# Swapping side chains on a minibinder for glycine cleavage system H protein

The target is the glycine cleavage system H protein of seed plants, and the starting design is a helical minibinder of 84 residues.

Target sequence: MALRIWASSTASALKISCASKGHPSRCFSTVLDGLKYANSHEWVKHEGSMATIGITDHAQDHLGEVVLVELPEPGGSVSKGKGFGAVESVKATSDVNSPISGEIVEVNSKLTEAPGLVNSSPYEEGWMIKVKPSSPSELESLMAPKEYTKFCEEEDASH

Starting design: QSLEYYYEKFGKEDPKFVELMRKFDRLFEELARRPDVSIEELMEVYHEMLREMKSFPKYAGSSLAIRFAQRVFLRALRAWRAQQ

Structure prediction before any mutation:
């Protein structure tokens, strides 16, 4: 057989020690200062003429285990509010929308073989695209960290 | 881009590469129908496909070849998810 399958995951069943013991599994999600946030749960780090985009800790926590990330090619463009990629988890597909308009100058190719970086490092290794903003004023309409924190609290409370 | 686009495009460039992709496409189709296949097993097949693609040096760093592989896997993932 040319295909190898680790059918039973011989590393033993992973034990979730605290979350599955009858206490809320979700703890606080992290919201970083210095970023801007969309209400669809993307973050933007604007540094000079460049902006880095990914999904928040809140988003990855709600998605569960990410198994595939679809990203565009460099050299194309993104538009504010429009999807540029998709995240596939064990339970769902989620579009990733761009919080700003601009030219895509870099794509995180590590996510091809390591999509779990979105879960383990959403703000660092799990970044998705870098863009050169075409309309920097769009950043002004995005949420600051405190606004985003409040937005997440209200969204979670509204079942 | 559709899977048909990728099969046609790469089939013109390297029919042997497409044979590899069809081999995995068929395997994924079989695995996604089994209720006893875990996500870890499906992902291992995907990673094996990526490893075997590296035997084609002109595609080893190709983002377009990776997208082809992602489309094959995604079809299987969605079928597998529907069985769960």
């Amino acid at each position: 057989m040319a295909l190898r399958i680790w059918a039973s995951s011989t590393a033993s069943a992973l034990k979730i020690s605290c979350a599955s013991k009858g206490h809320p599994s979700r703890c606080f999600s992290t919201v970083l200062d210095g970023l801007k946030y969309a209400n669809s749960h993307e973050w933007v780090k604007h540094e000079g003429s460049m902006a880095t985009i990914g999904i928040t800790d809140h988003a990855q926590d709600h998605l569960g285990e990410v198994v595939l990330v679809e990203l565009p090619e460099p050299g194309g463009s993104v538009s504010k509010g429009k999807g540029f990629g998709a995240v596939e988890s064990v339970k769902a597909t989620s579009d990733v929308n761009s919080p700003i308009s601009g030219e895509i100058v870099e794509v995180n190719s590590k996510l091809t073989e390591a999509p779990g970086l979105v879960n383990s490092s959403p703000y660092e290794e799990g970044w998705m695209i870098k863009v050169k903003p075409s309309s920097p004023s769009e950043l002004e309409s995005l949420m600051a960290p405190k606004e985003y924190t409040k937005f997440c609290e209200e969204e979670d409370a509204s079942h | 881009q559709s899977l048909e686009y990728y099969y046609e495009k790469f089939g013109k460039e390297d029919p042997k590469f497409v044979e590899l992709m069809r081999k995995f496409d068929r395997l994924f189709e079989e695995l996604a129908r089994r209720p006893d296949v875990s996500i870890e097993e499906l992902m291992e097949v995907y990673h094996e496909m990526l490893r075997e693609m590296k035997s084609f040096p002109k595609y080893a760093g190709s983002s377009l070849a990776i997208r082809f592989a992602q489309r094959v896997f995604l079809r299987a993932l969605r079928a597998w998810r529907a069985q769960q």

The binder lays helices 3 and 4 across the target's strands and nearby loops. Its Ile39, Met43, Phe73, Leu74 and Leu77 cover a hydrophobic patch formed by target Val67, Leu68 and Val90. Around that patch, binder Lys54 and several arginines pair with target Glu70, Glu73, Glu88 and Glu113.

All structures and binding outcomes here are computed predictions, not measurements.

## 1. E40Q and M43A

In helix 3, binder Glu40 sits near the like-charged target Glu65, while Met43 rests on target Val67. Does this mutant gain or lose affinity?

Prediction: It loses affinity, so the starting design remains the parent, the best design so far.

Ala43 still meets Val67, but the binder shifts and helix 4 loses contacts with target Val67, Glu73 and Val90. Shortening residue 43 may cost more than removing the repulsion gains, though the swaps are not tested separately.

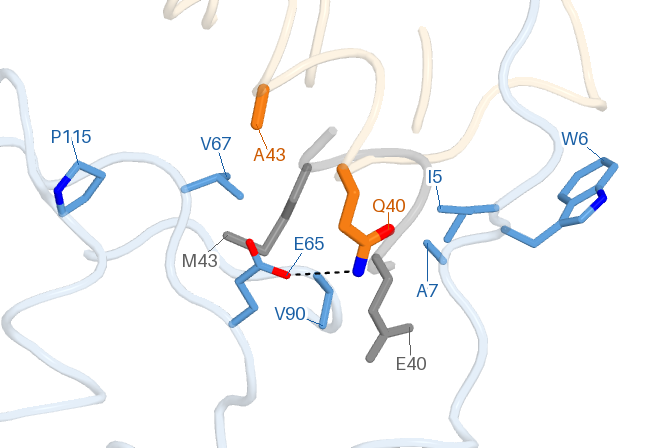
E40Q and M43A near target Glu65, Val67 and Val90, with old side chains gray, new ones orange and target residues blue. Only one of the repeated predictions is pictured each time, with dashes for its possible hydrogen bonds; the description keeps to bonds found in a majority of the models.

## 2. M43R, Y46R, E48P and R81K

Binder Met43 touches target Val67, Tyr46 grazes target Leu68 and Thr112, and Glu48 has no steady contact. Binder Arg81 engages the target from Glu88 through Thr93. What's the verdict?

Prediction: Very unfavourable, with much weaker binding.

No reliable pose emerges. Proline could disrupt helix 3, and lysine cannot reproduce all of arginine's hydrogen bonds, but neither can be singled out.

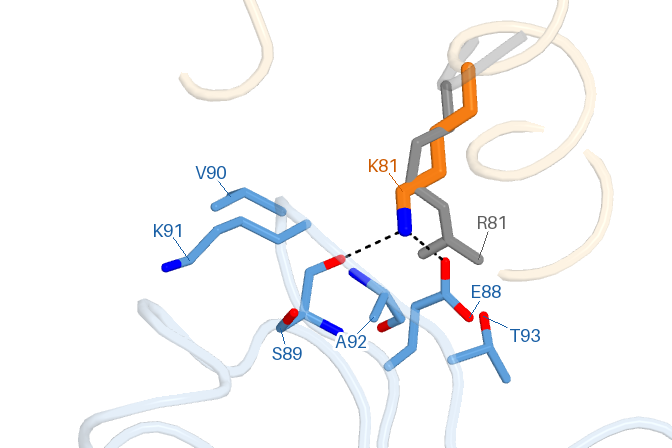
R81K beside the target stretch from Glu88 to Thr93.

## 3. F73V

Binder Phe73, in helix 4, lies against target Leu68. True or false: mutant and parent bind about equally?

Prediction: False; the mutant binds worse.

Val73 hardly reaches Leu68. Valine is still hydrophobic, so the likely problem is lost reach across the patch.

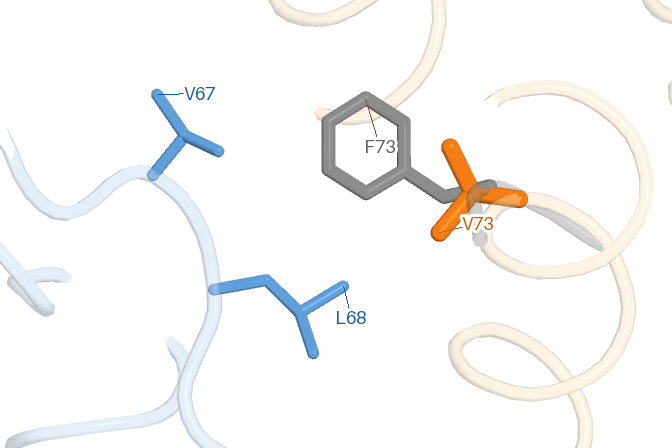
F73V beside target Val67 and Leu68.

## 4. E41F, L50R, Q70M and F73V

Binder Glu41 has no steady contact, and Leu50 brushes target Thr112. Binder Gln70 and Phe73 touch target Leu68, with Gln70 also hydrogen-bonding to the target's Val69 backbone. Is this set bad news for binding?

Prediction: Yes, binding suffers.

In a shifted pose, Arg50 gains a salt bridge to target Glu113 and Met70 moves onto Thr112. The backbone hydrogen bond is gone, however, and Val73 only skims Leu68. F73V could explain the loss by itself.

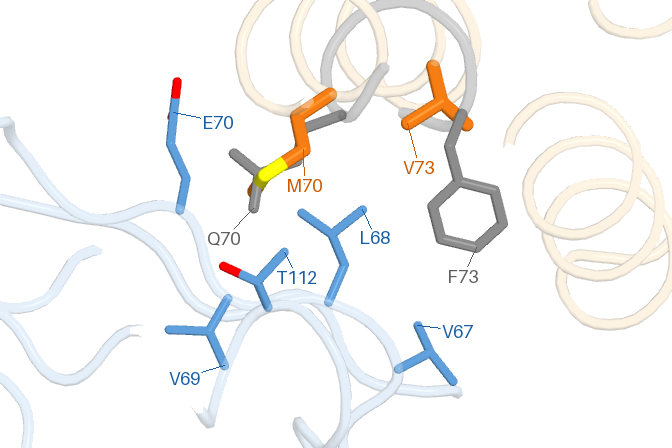
Q70M and F73V near target Leu68, Val69 and Thr112.

## 5. K23I

Binder Lys23 sits in helix 2 with no lasting target contact. Does affinity rise or fall?

Prediction: Neither to any real extent, and the parent stays.

Ile23 also stays off the target. Binder Leu74 loses its contact with target Leu68, apparently at little cost.

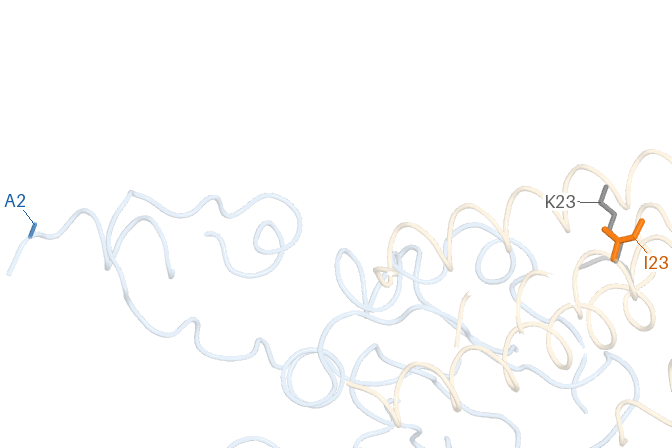
K23I with target Ala2.

## 6. L31I and I39R

Binder Leu31, in helix 2, is off the interface, while Ile39 nestles against target Val67 and Val90. How does this pair fare?

Prediction: Badly, with far weaker binding.

The mutant cannot be placed with confidence. Pushing a charged arginine against two valines is a plausible cause, although L31I may contribute.

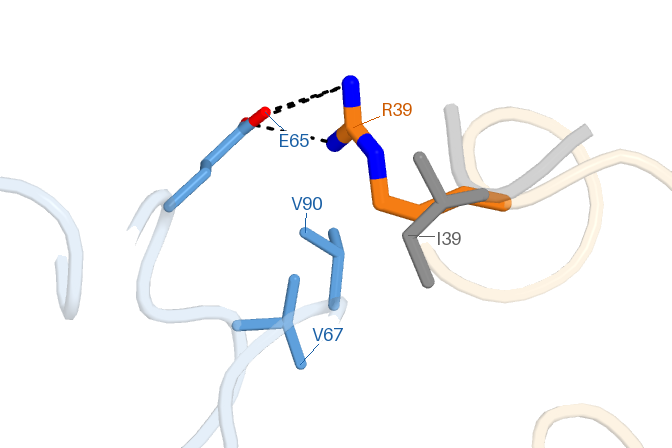
I39R near target Glu65, Val67 and Val90.

## 7. M43Q and R51Y

In helix 3, binder Met43 leans on target Val67, and Arg51 has no steady target partner. The claim is that binding stays about the same. True or false?

Prediction: False; the mutant binds better and becomes the parent.

Gln43 keeps the Val67 contact and Tyr51 makes none, so the contacts don't explain the gain. Glutamine offers similar length with a polar tip, which may suit the patch's edge, but either swap could be responsible.

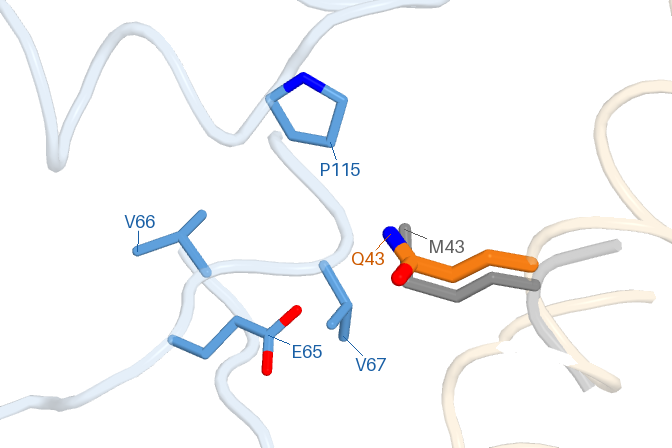
M43Q near target Glu65, Val66, Val67 and Pro115.

## 8. I39A

Binder Ile39 spans target Val67 and Val90. Does trimming it to alanine hurt?

Prediction: Yes, binding weakens.

Ala39 reaches only Val90. Binder Gln43 gains a hydrogen bond to the Val67 backbone and Tyr46 meets target Leu68, but helix 4 loses contacts with target Glu88 and Ala92. Isoleucine's bulk probably helps by covering both valines.

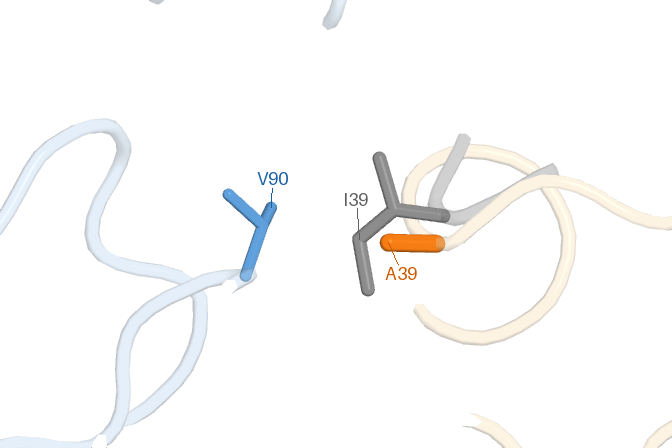
I39A beside target Val90, with the old binder laid onto the new pose.

## 9. L27E

Binder Leu27 belongs to helix 2 and makes no steady target contact. Is affinity gained or lost with glutamate here?

Prediction: It is gained, and L27E is carried forward.

Glu27 doesn't engage the target either, but binder Tyr46 now hydrogen-bonds to the backbone of target Thr112. The effect seems indirect, perhaps a small adjustment in how the helices sit together.

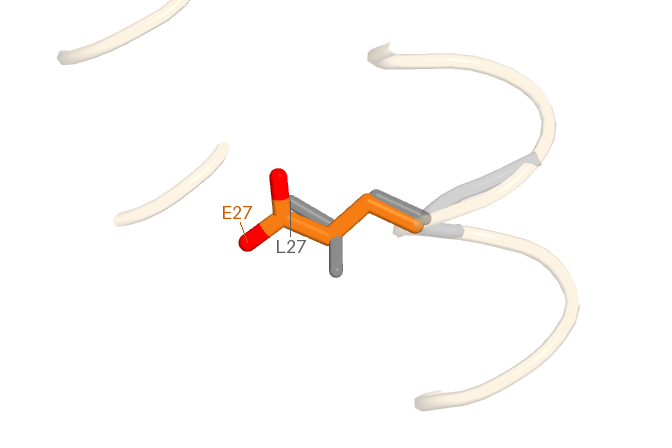
L27E, with no target residue close enough to draw.

## 10. R71K

Binder Arg71, in helix 4, forms a salt bridge with target Glu70. What's the verdict on lysine?

Prediction: Neutral. Binding is about unchanged, and the parent keeps arginine.

Lys71 makes the same bridge, suggesting that either positive side chain can serve.

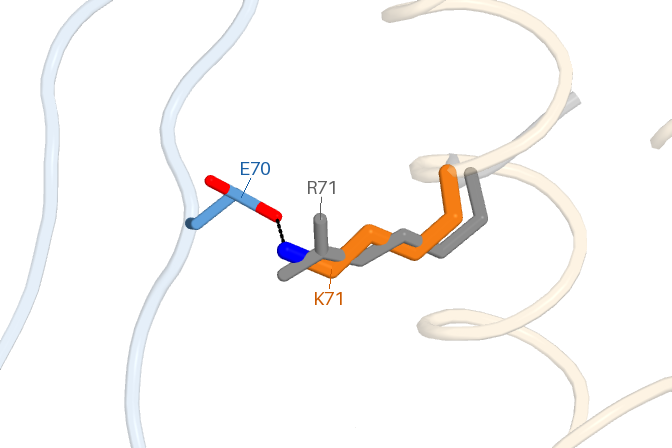
R71K beside target Glu70.

## 11. I66L, R67H, L74Y and L77M

Along helix 4, binder Ile66 touches target Thr112 and Arg67 pairs with target Glu73. Binder Leu74 and Leu77 together cover target Val67, Leu68 and Glu88. True or false: this mutant matches the parent?

Prediction: False; it binds far worse.

There is no dependable pose to inspect. Histidine, shorter and mostly neutral, would probably give up the salt bridge, and tyrosine may crowd the patch.

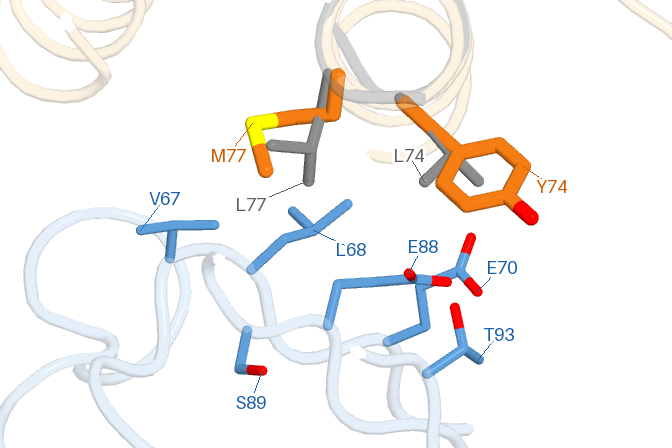
L74Y and L77M laid onto the parent's pose, near target Val67, Leu68 and Glu88.

## 12. R71H and W80F

Binder Arg71 pairs with target Glu70, and Trp80, late in helix 4, rests on target Val90. Do these swaps spell trouble?

Prediction: Yes, binding drops.

His71 lets go of Glu70, and Phe80 only grazes Val90. Other contacts rearrange, and binder Arg78 loses its bridge to target Glu88. Lost charge and a smaller ring may both matter.

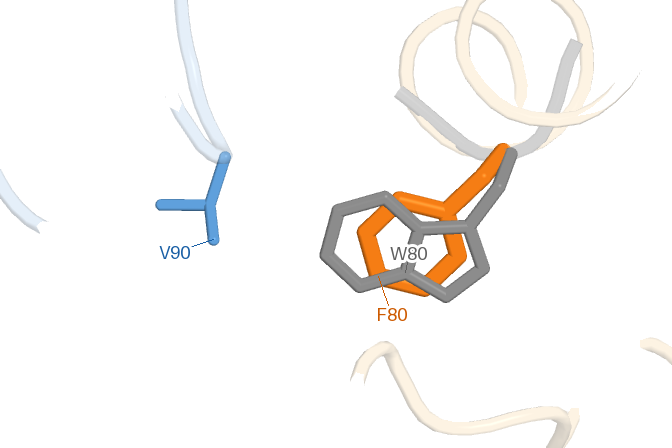
W80F beside target Val90.

## 13. R71N and R81L

Binder Arg71 bridges to target Glu70. Binder Arg81 bridges to target Glu88 and hydrogen-bonds to target Thr93 and the Ser89 and Ala92 backbones. Which way does affinity move?

Prediction: Sharply down.

Asn71 has no steady partner, and Leu81 touches only target Val90. Leucine cannot supply arginine's polar network, a likely cost alongside the lost Glu70 bridge.

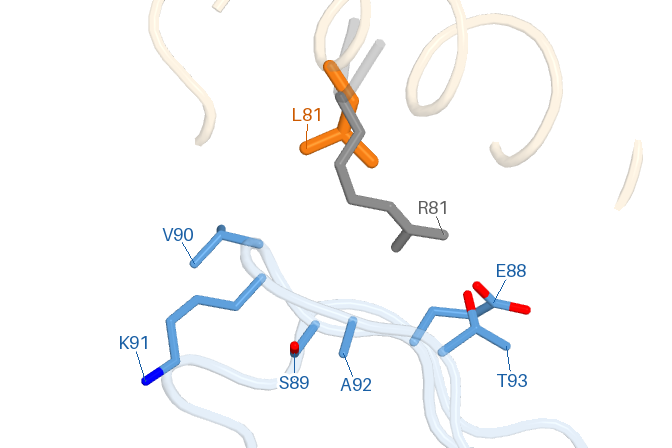
R81L beside target Glu88 through Thr93.

## 14. S63K, Q70V, L74R and R81Y

Binder Ser63 and Gln70 hydrogen-bond to target Glu73 and Val69, respectively. Binder Leu74 covers target Leu68 and Glu88, while Arg81 holds the target's Glu88 to Thr93 stretch. What's the call?

Prediction: Strongly unfavourable, with far weaker binding.

The pose is too uncertain to read. The swaps remove hydrogen-bonding groups and put a charge over the hydrophobic patch, so several causes are plausible.

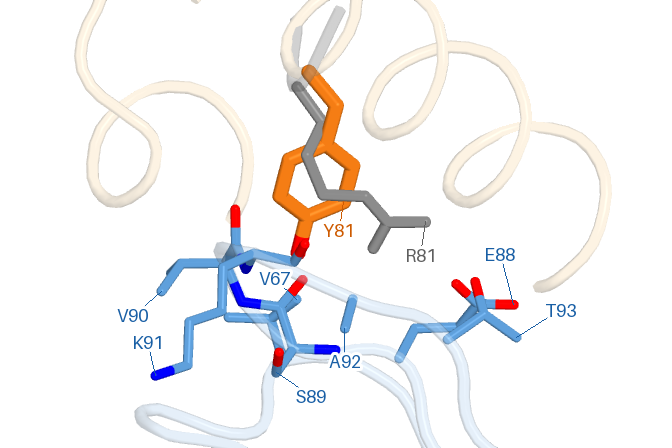
R81Y laid onto the parent's pose, near target Val67 and Glu88 through Thr93.

## 15. V45A and Y46F

In helix 3, binder Val45 is off the interface, while Tyr46 hydrogen-bonds to the target's Thr112 backbone. Is it true that mutant and parent bind about equally?

Prediction: True, about equally. The parent stays.

Phe46 loses the hydrogen bond and settles against target Leu68. Either the new packing compensates or the bond contributes little.

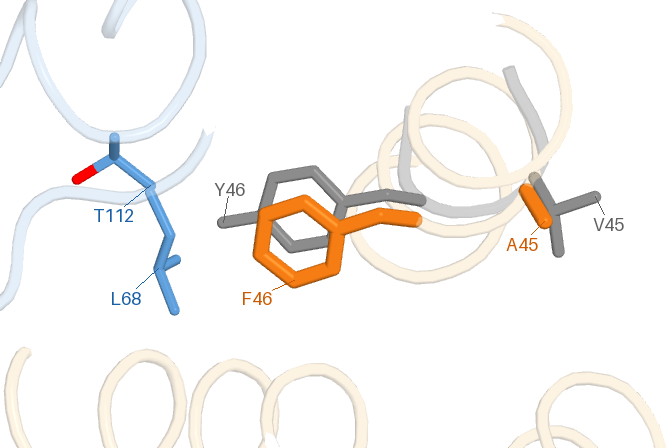
V45A and Y46F with target Leu68 and Thr112.

## 16. Q70W and R78Y

Binder Gln70 touches target Leu68 and bonds to the neighbouring Val69 backbone, while binder Arg78 pairs with target Glu88. Are two aromatics bad news here?

Prediction: Yes, binding suffers greatly.

No convincing pose is found. Tryptophan may be too bulky for glutamine's place against the strand, and tyrosine cannot replace a salt bridge.

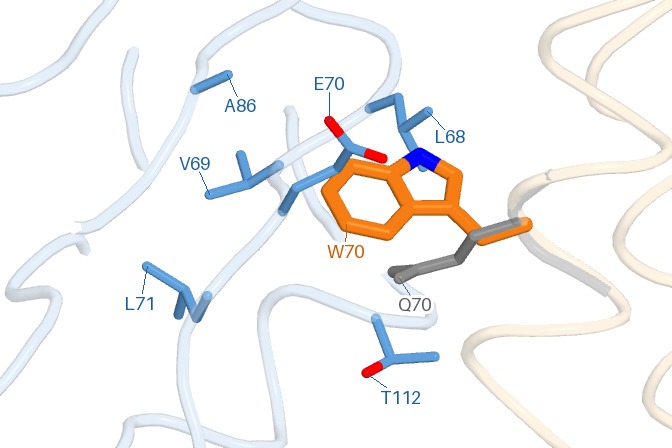
Q70W laid onto the parent's pose, near target Leu68, Val69 and Thr112.

## 17. I39V and R81E

Binder Ile39 contacts target Val67 and Val90, and Arg81 ties into target Glu88 and the residues that follow. Does this mutant gain or lose affinity?

Prediction: It loses a great deal.

Its placement is unresolved. Glutamate at position 81 would probably repel Glu88, though the shorter Val39 may add to the loss.

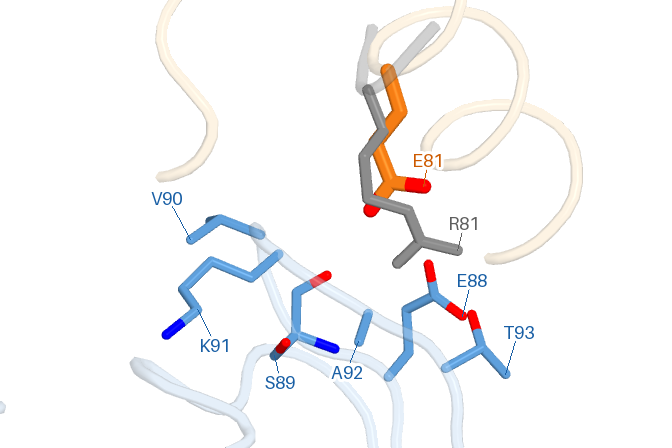
R81E beside target Glu88 through Thr93.

## 18. V45L, Y46F, Y51R and K58G

Binder Tyr46 bonds to the target's Thr112 backbone. Binder Val45 and Tyr51 in helix 3, and Lys58 in a loop, have no steady target contacts. What's the verdict?

Prediction: Favourable. Binding improves, and this mutant becomes the parent.

Phe46 only brushes Thr112 and the other new residues stay off the target, but binder Phe73 now also reaches target Val67. Subtle repacking may be responsible, though no single swap can take the credit.

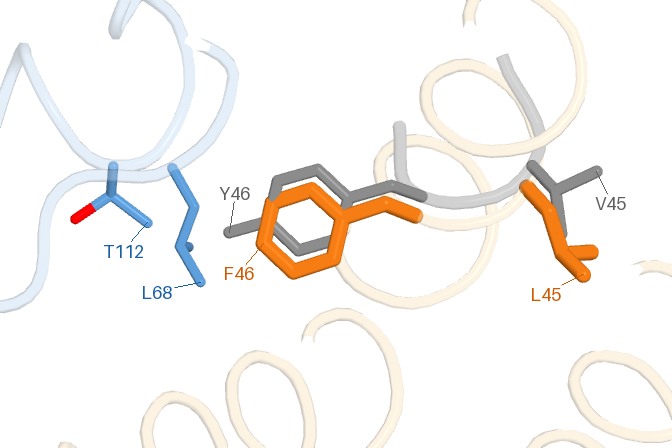
V45L and Y46F with target Leu68 and Thr112.

## What this target wants

Mutant 18 is the best design overall, predicted to bind far better than the start. It carries L27E, M43Q, V45L, Y46F and K58G, with position 51 back to arginine.

Final design: QSLEYYYEKFGKEDPKFVELMRKFDREFEELARRPDVSIEELQELFHEMLREMKSFPGYAGSSLAIRFAQRVFLRALRAWRAQQ

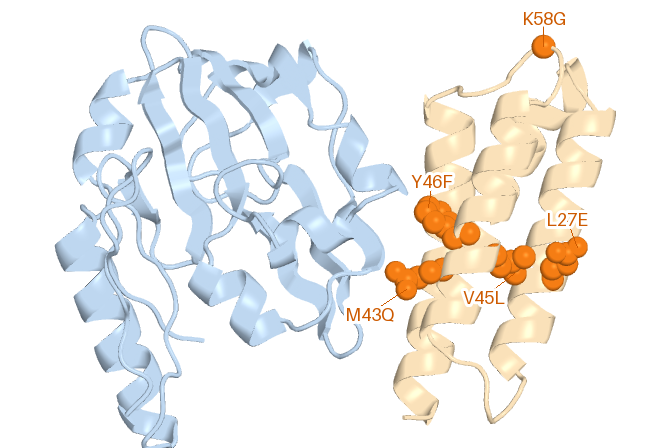
The final complex, with the target pale blue, the binder pale orange and side chains that differ from the start as orange spheres.

The predictions favor substantial hydrophobic side chains over target Val67, Leu68 and Val90. Single swaps support binder Ile39 and Phe73, while the evidence for Leu74, Leu77 and Trp80 comes from combined swaps. Glutamine fits at binder position 43, and either tyrosine or phenylalanine at 46.

Around the patch, they favor positive charge facing the target's glutamates: binder Lys54 for Glu113, Arg67 for Glu73, and Arg78 and Arg81 for Glu88. Binder position 71 accepts lysine or arginine. Binder Gln70 and Arg81 add hydrogen bonds to the target backbone, and every mutant replacing either is predicted to bind worse, though always with other swaps present.

The predictions argue against shrinking the hydrophobic contacts, placing charges on the patch or stripping helix 4 of its polar contacts. The modelled gains all leave helix 4's sequence intact and come from changes at the edge of the interface or away from it.